An arginine on a beta strand, with an isoleucine and a valine close by, marked this site on the target, a bacterial repeat domain-containing protein. Arginine offers a partner both a positively charged tip and a long stem to pack against. The binder was a nanobody, numbered here sequentially along its chain, as is the target. All structures were modelled, so every effect on binding is a prediction rather than a measurement.

Target sequence: MVLAALLVIVASAACDNGPMEAGERGHDESGEESNASLTKTDVFDQTRGGARLILRWNETEQAFVGTAENVTSGVIRRVRVEVHLSNGTELGPTTPTDLASGESMPVRLDARGQVFDRWSAHAEVG

Starting nanobody: EVQLVESGGGLVQAGGSLRLSCVASGIIKSMDIMAWYRQPPGNERDWVATITRTSTTYADSVKGRFTVSRDNAKNTLYLQMNSLEPEDTATYYCWDLKQDIWGQGTLVTVSS

In silico complex, binder last:
Amino acid sequence: MVLAALLVIVASAACDNGPMEAGERGHDESGEESNASLTKTDVFDQTRGGARLILRWNETEQAFVGTAENVTSGVIRRVRVEVHLSNGTELGPTTPTDLASGESMPVRLDARGQVFDRWSAHAEVG
Amino acid sequence: EVQLVESGGGLVQAGGSLRLSCVASGIIKSMDIMAWYRQPPGNERDWVATITRTSTTYADSVKGRFTVSRDNAKNTLYLQMNSLEPEDTATYYCWDLKQDIWGQGTLVTVSS
């Protein structure tokens, strides 16, 4: 008599994956598909995939300018930057660039002629 | 309120050197990301160099000739310009990226 047991394990999900809310919104995990939340006076400064992107609107150049920096101890490959405008336009991506540990690259995304009041950005890697 | 003041511009012969300073005054937060730009006569303002806390980057046209540095104790950004060429003639500006503050500029004229 050979008994074949099909083992189906139902994983119990912990119900306390609560967000860590405090007086700061840096833990808001929704947002990467929510475009155009920053104003023209805001600075984007976030790290994703080990790449720290600092970016802002430069009124004189009519462009978004800043830097992307590898803040890890290894190489990050194919770092590239996009900006999404509230008018629906997507700027970039920048040319994918490998960054050695501690290396940064300039970021510039031209928006001359665009009419918008809000924006968002993200860096992609790999 | 923070103000940026550039100085050190002037007339210099081709092949010469100049050192520009950008002094921040007022209530100063960290000068996290600073940049040098230049505006040649009759042209738009062009990026020259950027300095973060950990790195520097340069436009190809100045790489190897210009060096940006800072003295945080003096709230001062420097641009050392060597091997100057007539095409380096421009008004030079410093910019605090996070505060979005520009200086008024200092004129550099490179004569042949």
């Amino acid at each position: 008599m050979v008994l074949a047991a099909l083992l189906v394990i139902v994983a119990s999900a912990a119900c306390d994956n609560g967000p860590m809310e405090a007086g700061e919104r840096g833990h808001d995990e929704s947002g990467e598909e929510s475009n155009a939340s920053l104003t023209k006076t805001d600075v984007f400064d976030q790290t994703r995939g080990g790449a720290r992107l600092i970016l802002r609107w430069n009124e004189t150049e009519q462009a978004f300018v800043g830097t992307a920096e590898n803040v890890t101890s290894g190489v990050i490959r194919r770092v590239r930057v996009e900006v999404h405008l509230s008018n629906g336009t997507e700027l970039g991506p920048t040319t994918p660039t490998d960054l050695a540990s501690g290396e940064s690259m300039p970021v510039r995304l031209d928006a001359r002629g665009q009419v918008f009041d809000r924006w968002s950005a993200h860096a992609e890697v790999g | 309120e923070v103000q940026l003041v550039e100085s050190g511009g002037g007339l210099v012969q081709a092949g010469g050197s100049l050192r520009l300073s950008c002094v921040a005054s007022g209530i100063i937060k960290s000068m996290d990301i600073m940049a040098w730009y230049r505006q040649p006569p009759g042209n738009e303002r062009d990026w020259v160099a950027t300095i973060t806390r950990t790195s520097t980057t340069y436009a190809d046209s100045v790489k190897g000739r210009f060096t940006v540095s800072r003295d945080n104790a003096k709230n001062t950004l420097y641009l050392q310009m060597n091997s100057l060429e007539p095409e380096d003639t421009a008004t030079y500006y410093c910019w605090d990226l996070k505060q979005d503050i520009w200086g008024q500029g200092t004129l550099v004229t490179v004569s042949s």

At the outset, the binder's CDR3 loop surrounded that arginine, target Arg56, with Trp95, Leu97, Lys98 and Asp100. CDR1 lay near target Arg52 and Ile54, and CDR2 near target Thr67, Glu69, Ser104 and Pro106. Each nanobody mutant was made from, and compared with, the best design so far, called the baseline.

The first mutant combined D32N in CDR1 with T54P in CDR2. Binder Asp32 had formed a salt bridge with target Arg52 while sitting near the like-charged Asp45, and binder Thr54 had hydrogen-bonded to target Glu69. Predicted affinity fell. The pose shifted and neither new residue made a steady contact, so either lost polar interaction, or the backbone constraint of proline, may have been responsible.

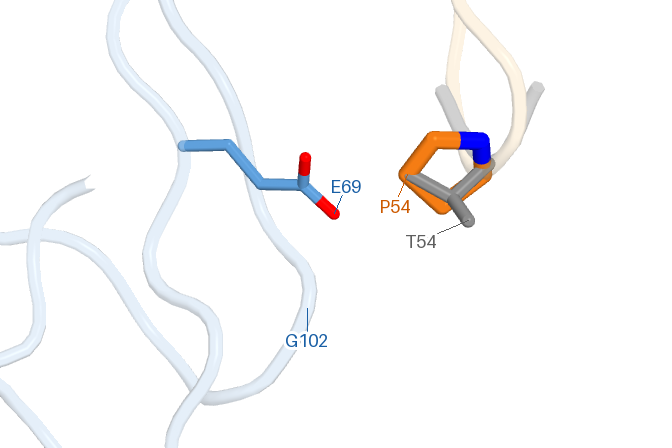
T54P near target Glu69 and Gly102, with the earlier binder overlaid on the mutant's pose, the old side chain gray, the new one orange and target residues blue. Here and below, any dashes link polar atoms that lie close in one sampled model; the text counts only contacts that most of the models share.

L97F changed a CDR3 leucine that rested on target Arg56 and Val65 and made a backbone hydrogen bond to the arginine. Predicted affinity fell sharply. The binder could not be placed reliably, perhaps because the larger, rigid ring did not fit the space leucine had occupied.

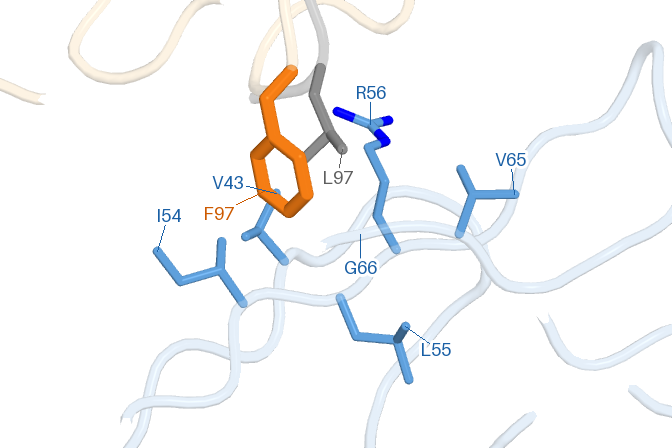
L97F among target Val43, Ile54, Arg56 and Val65.

In CDR2, T50G removed a side chain that only grazed target Thr67. The result was a fall in predicted affinity. The binder adopted a different pose, with Gly50 just reaching target Pro106. So faint an original contact explained little, although glycine may have loosened the base of the loop.

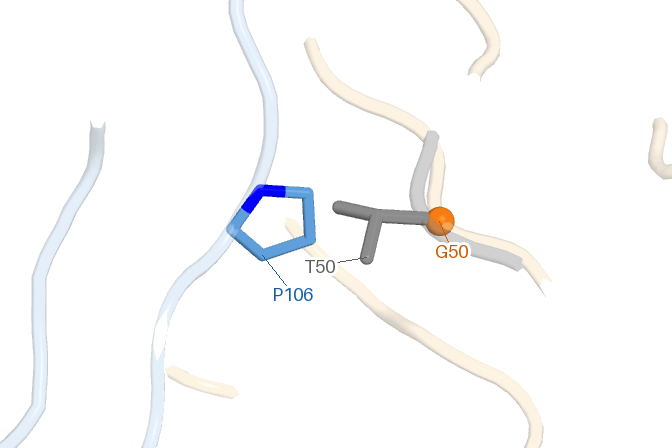
T50G beside target Pro106, with the earlier binder overlaid on the mutant's pose.

L97A and D100Y together altered two partners of target Arg56: the leucine lying against it and the aspartate salt-bridged to it. Predicted affinity fell a long way. In a shifted pose, Ala97 scarcely met the target, while Tyr100 lay against target Val43 and Arg56 and hydrogen-bonded to the target backbone. These contacts apparently could not replace the leucine's packing and the charge pair, though the two changes were not separated.

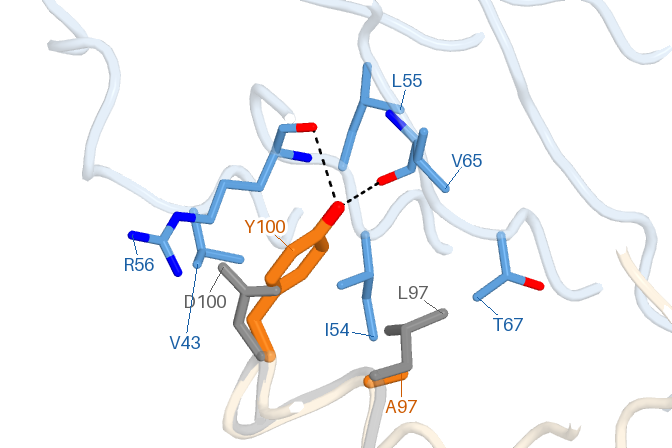
L97A and D100Y near target Val43, Ile54, Arg56 and Val65, with the earlier binder overlaid on the mutant's pose.

The next mutant paired T57W with D100E. Binder Thr57, in CDR2, had leaned on target Pro106, and binder Asp100 had paired with target Arg56. Predicted affinity rose, and both changes entered the baseline. Trp57 spread across target Thr67, Ser104, Met105 and Pro106, and Glu100 kept the salt bridge. Elsewhere, binder Asp32 lost its charged contacts and binder Thr54 its bond to target Glu69. The broad indole, well suited to covering a strand surface, was a plausible source of the gain, but this mutant alone could not establish that.

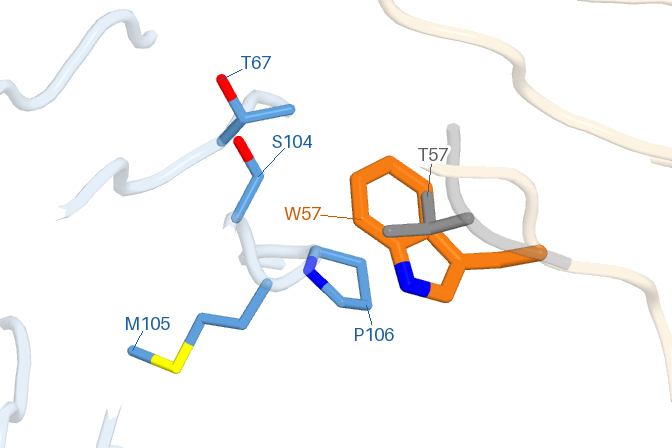
T57W against target Thr67, Ser104, Met105 and Pro106.

E100D then returned the glutamate bridging to target Arg56 to aspartate. Predicted affinity rose again, making the design with T57W alone the baseline. Aspartate made the same kinds of contact, so its advantage may have lain in a shorter, less flexible side chain. The comparison also assigned the earlier gain to the tryptophan.

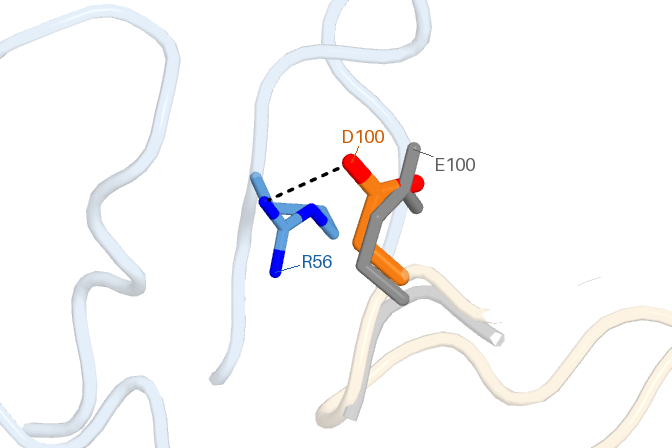
E100D beside target Arg56.

S55N and D100F replaced a CDR2 serine that now only brushed target Ser104 and the aspartate paired with target Arg56. A steep fall in predicted affinity followed. No dependable pose emerged. Setting a bulky nonpolar ring where an acid had met the arginine was a likely cause, although the asparagine could have contributed.

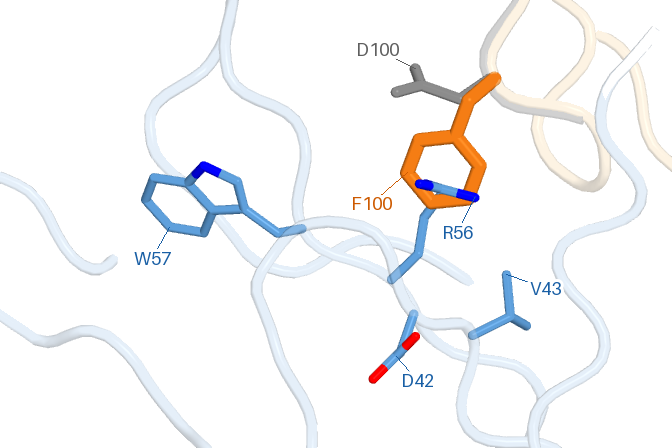
D100F near target Asp42, Val43 and Arg56, with the mutant overlaid on the baseline pose.

L97I and D100G changed the leucine resting on target Arg56 and Val65 and the aspartate bridging to the same arginine. Predicted affinity fell. Ile97 kept the backbone hydrogen bond but lost the packing, and Gly100 hardly touched the arginine. Isoleucine branches closer to the backbone than leucine and may have been the poorer shape, but its effect was entangled with the loss of the salt bridge.

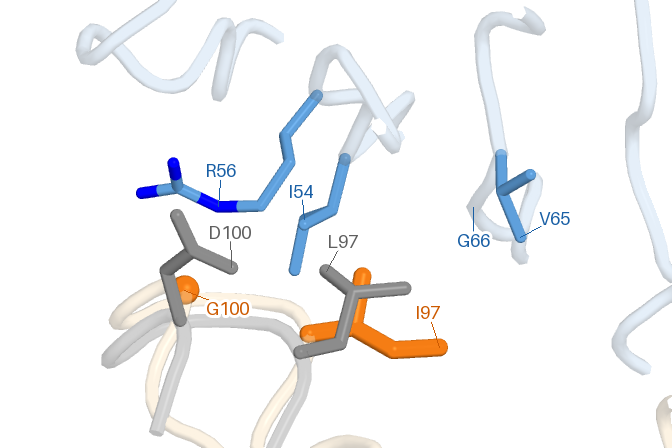
L97I and D100G with target Ile54, Arg56 and Val65.

W95H exchanged the CDR3 tryptophan that covered target Arg56, Asn58 and Val65. With this single change, predicted affinity fell greatly. Histidine kept only a glancing contact with target Asn58, suggesting that its smaller, more polar ring could not span the patch.

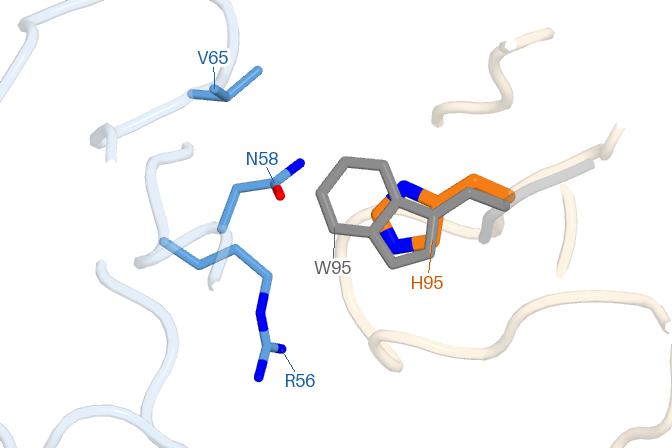
W95H facing target Arg56, Asn58 and Val65.

I27L altered a CDR1 residue that had no lasting contact with the target. Predicted affinity was essentially unchanged, and the baseline kept isoleucine. Leucine made no steady contact either, as might be expected of a conservative change outside the interface.

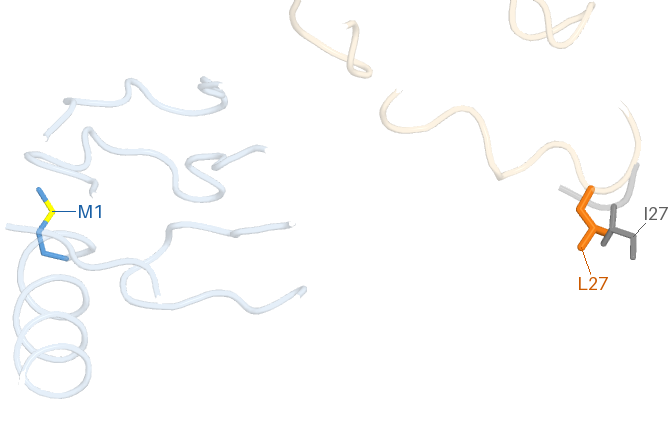
I27L shown with target Met1.

I27M, at that same noncontacting position, was combined with L97F, at the leucine lying on target Arg56 and Val65. This mutant's predicted affinity fell. Met27 made no steady contact, whereas Phe97 kept the backbone hydrogen bond and reached a wider patch that included target Val43 and Ile54. The pose shifted, however. As with L97F alone, the ring seemed to disturb the fit, and touching more of the target brought no net benefit.

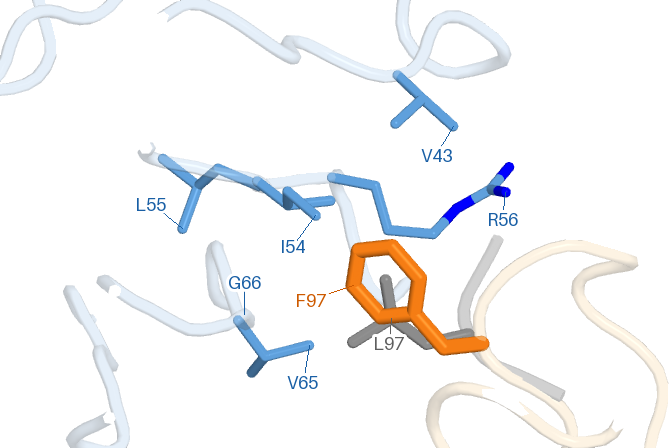
L97F with target Val43, Ile54, Leu55, Arg56, Val65 and Gly66.

W57T and K98D came next. Binder Trp57 had covered the patch around target Pro106. Binder Lys98 had lain on target Ile54, near the like-charged Arg52, and made a backbone hydrogen bond to target Arg56. Predicted affinity fell heavily, and the model gave no trustworthy pose. Giving up the tryptophan probably accounted for some of the loss, and an acid that might have attracted target Arg52 did not rescue it.

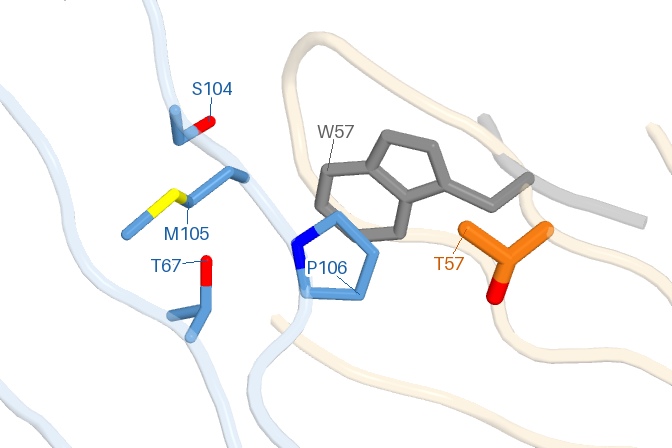
W57T beside target Thr67, Ser104, Met105 and Pro106.

D100I changed only the aspartate salt-bridged to target Arg56. The fall in predicted affinity was large. With no reliable pose to inspect, the likeliest reading was that a branched hydrocarbon both gave up the charge pair and crowded the arginine's polar tip.

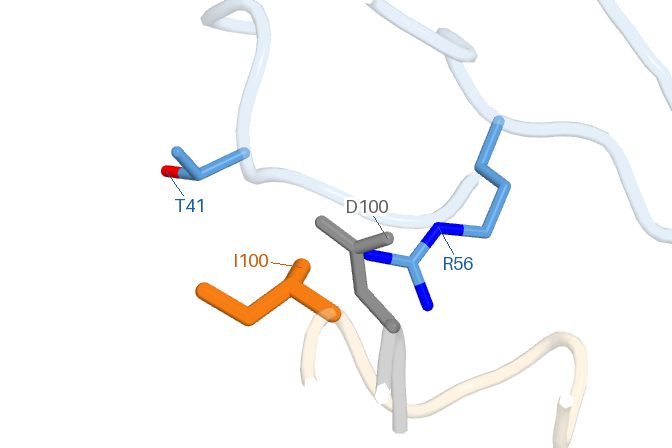
D100I near target Thr41 and Arg56.

I33N and T54L replaced a CDR1 isoleucine seated on target Ile54 and Thr67 and a CDR2 threonine that skimmed target Gly102 and Ser104. Predicted affinity fell far below the baseline. Asn33 hydrogen-bonded to target Thr67 but lost the nonpolar packing, binder Trp57 also ceased to rest on that threonine, and Leu54 made only marginal contacts. Lost hydrophobic contact may have outweighed the new hydrogen bonds, though neither change was tested alone.

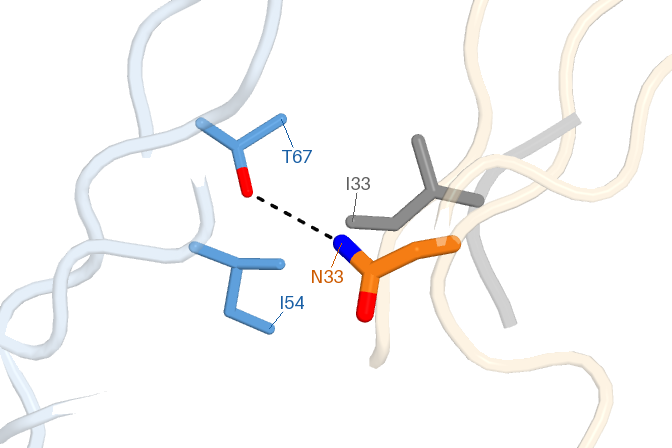
I33N facing target Ile54 and Thr67.

K98L and D100E altered the lysine lying on target Ile54 and the aspartate paired with target Arg56. Here predicted affinity fell steeply, and the binder's placement was uncertain. Glutamate had already compared poorly with aspartate. Leucine may have added to the cost, but no contacts were available to show how.

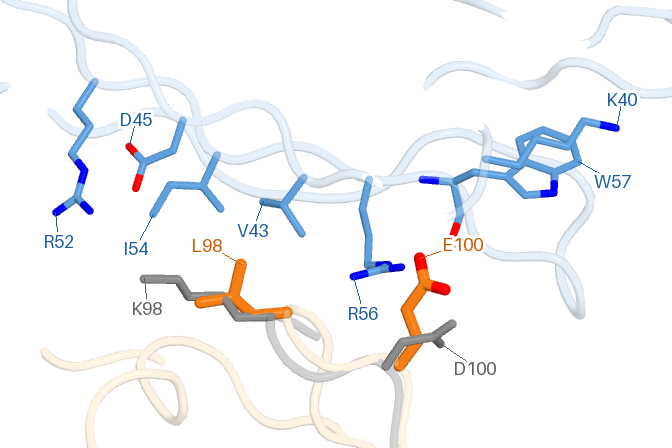
K98L and D100E near target Asp45, Arg52, Ile54 and Arg56, with the mutant overlaid on the baseline pose.

K98E and D100L changed the same partners of target Ile54 and Arg56. Predicted affinity again fell sharply, with no settled pose. Leucine at binder position 100 plausibly shared the drawbacks of isoleucine, which left the effect of reversing the lysine's charge unresolved.

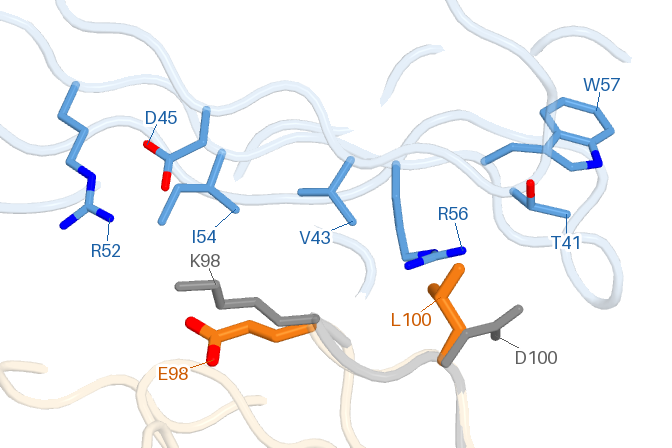
K98E and D100L near target Asp45, Arg52, Ile54 and Arg56, with the mutant overlaid on the baseline pose.

T54Q and D100G replaced the threonine skimming target Gly102 and Ser104 and the aspartate bridging to target Arg56. Predicted affinity held about level, and neither change was kept. Gln54 hydrogen-bonded to target Glu69, while Gly100 scarcely reached the arginine. The new bond may have offset the lost salt bridge, or glycine may simply have cost less than a bulky nonpolar residue.

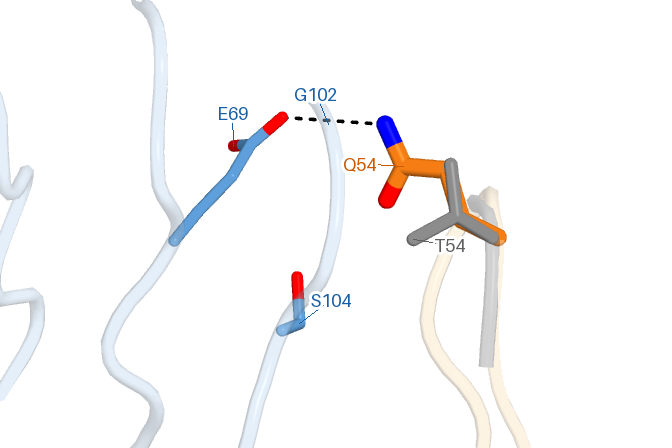
T54Q with target Glu69, Gly102 and Ser104.

The best design overall carried the single change T57W. Its predicted affinity had risen far above that of the starting nanobody, and its interface was modelled with confidence.

Final nanobody: EVQLVESGGGLVQAGGSLRLSCVASGIIKSMDIMAWYRQPPGNERDWVATITRTSTWYADSVKGRFTVSRDNAKNTLYLQMNSLEPEDTATYYCWDLKQDIWGQGTLVTVSS

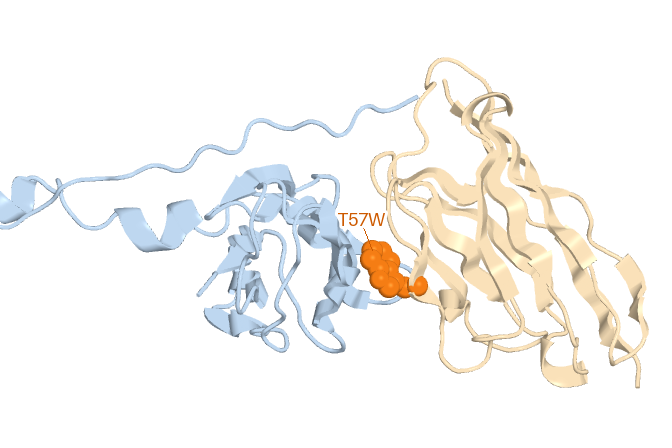
The whole final complex, with the target pale blue, the binder pale orange and the T57W side chain as orange spheres.

The predictions favored a binder that laid two broad aromatic side chains on the target's strands: Trp95 over target Arg56, Asn58 and Val65, and Trp57 over target Thr67 and Ser104 to Pro106. Around target Arg56 they preferred leucine at binder position 97 and the short acid aspartate at 100, although that salt bridge could be spared when glycine came with Gln54. They also supported keeping binder Ile33 and Lys98 against target Ile54, on the weaker evidence of paired changes. They disfavored a smaller ring at binder position 95, phenylalanine at 97, bulky nonpolar residues at 100 and glycine at 50.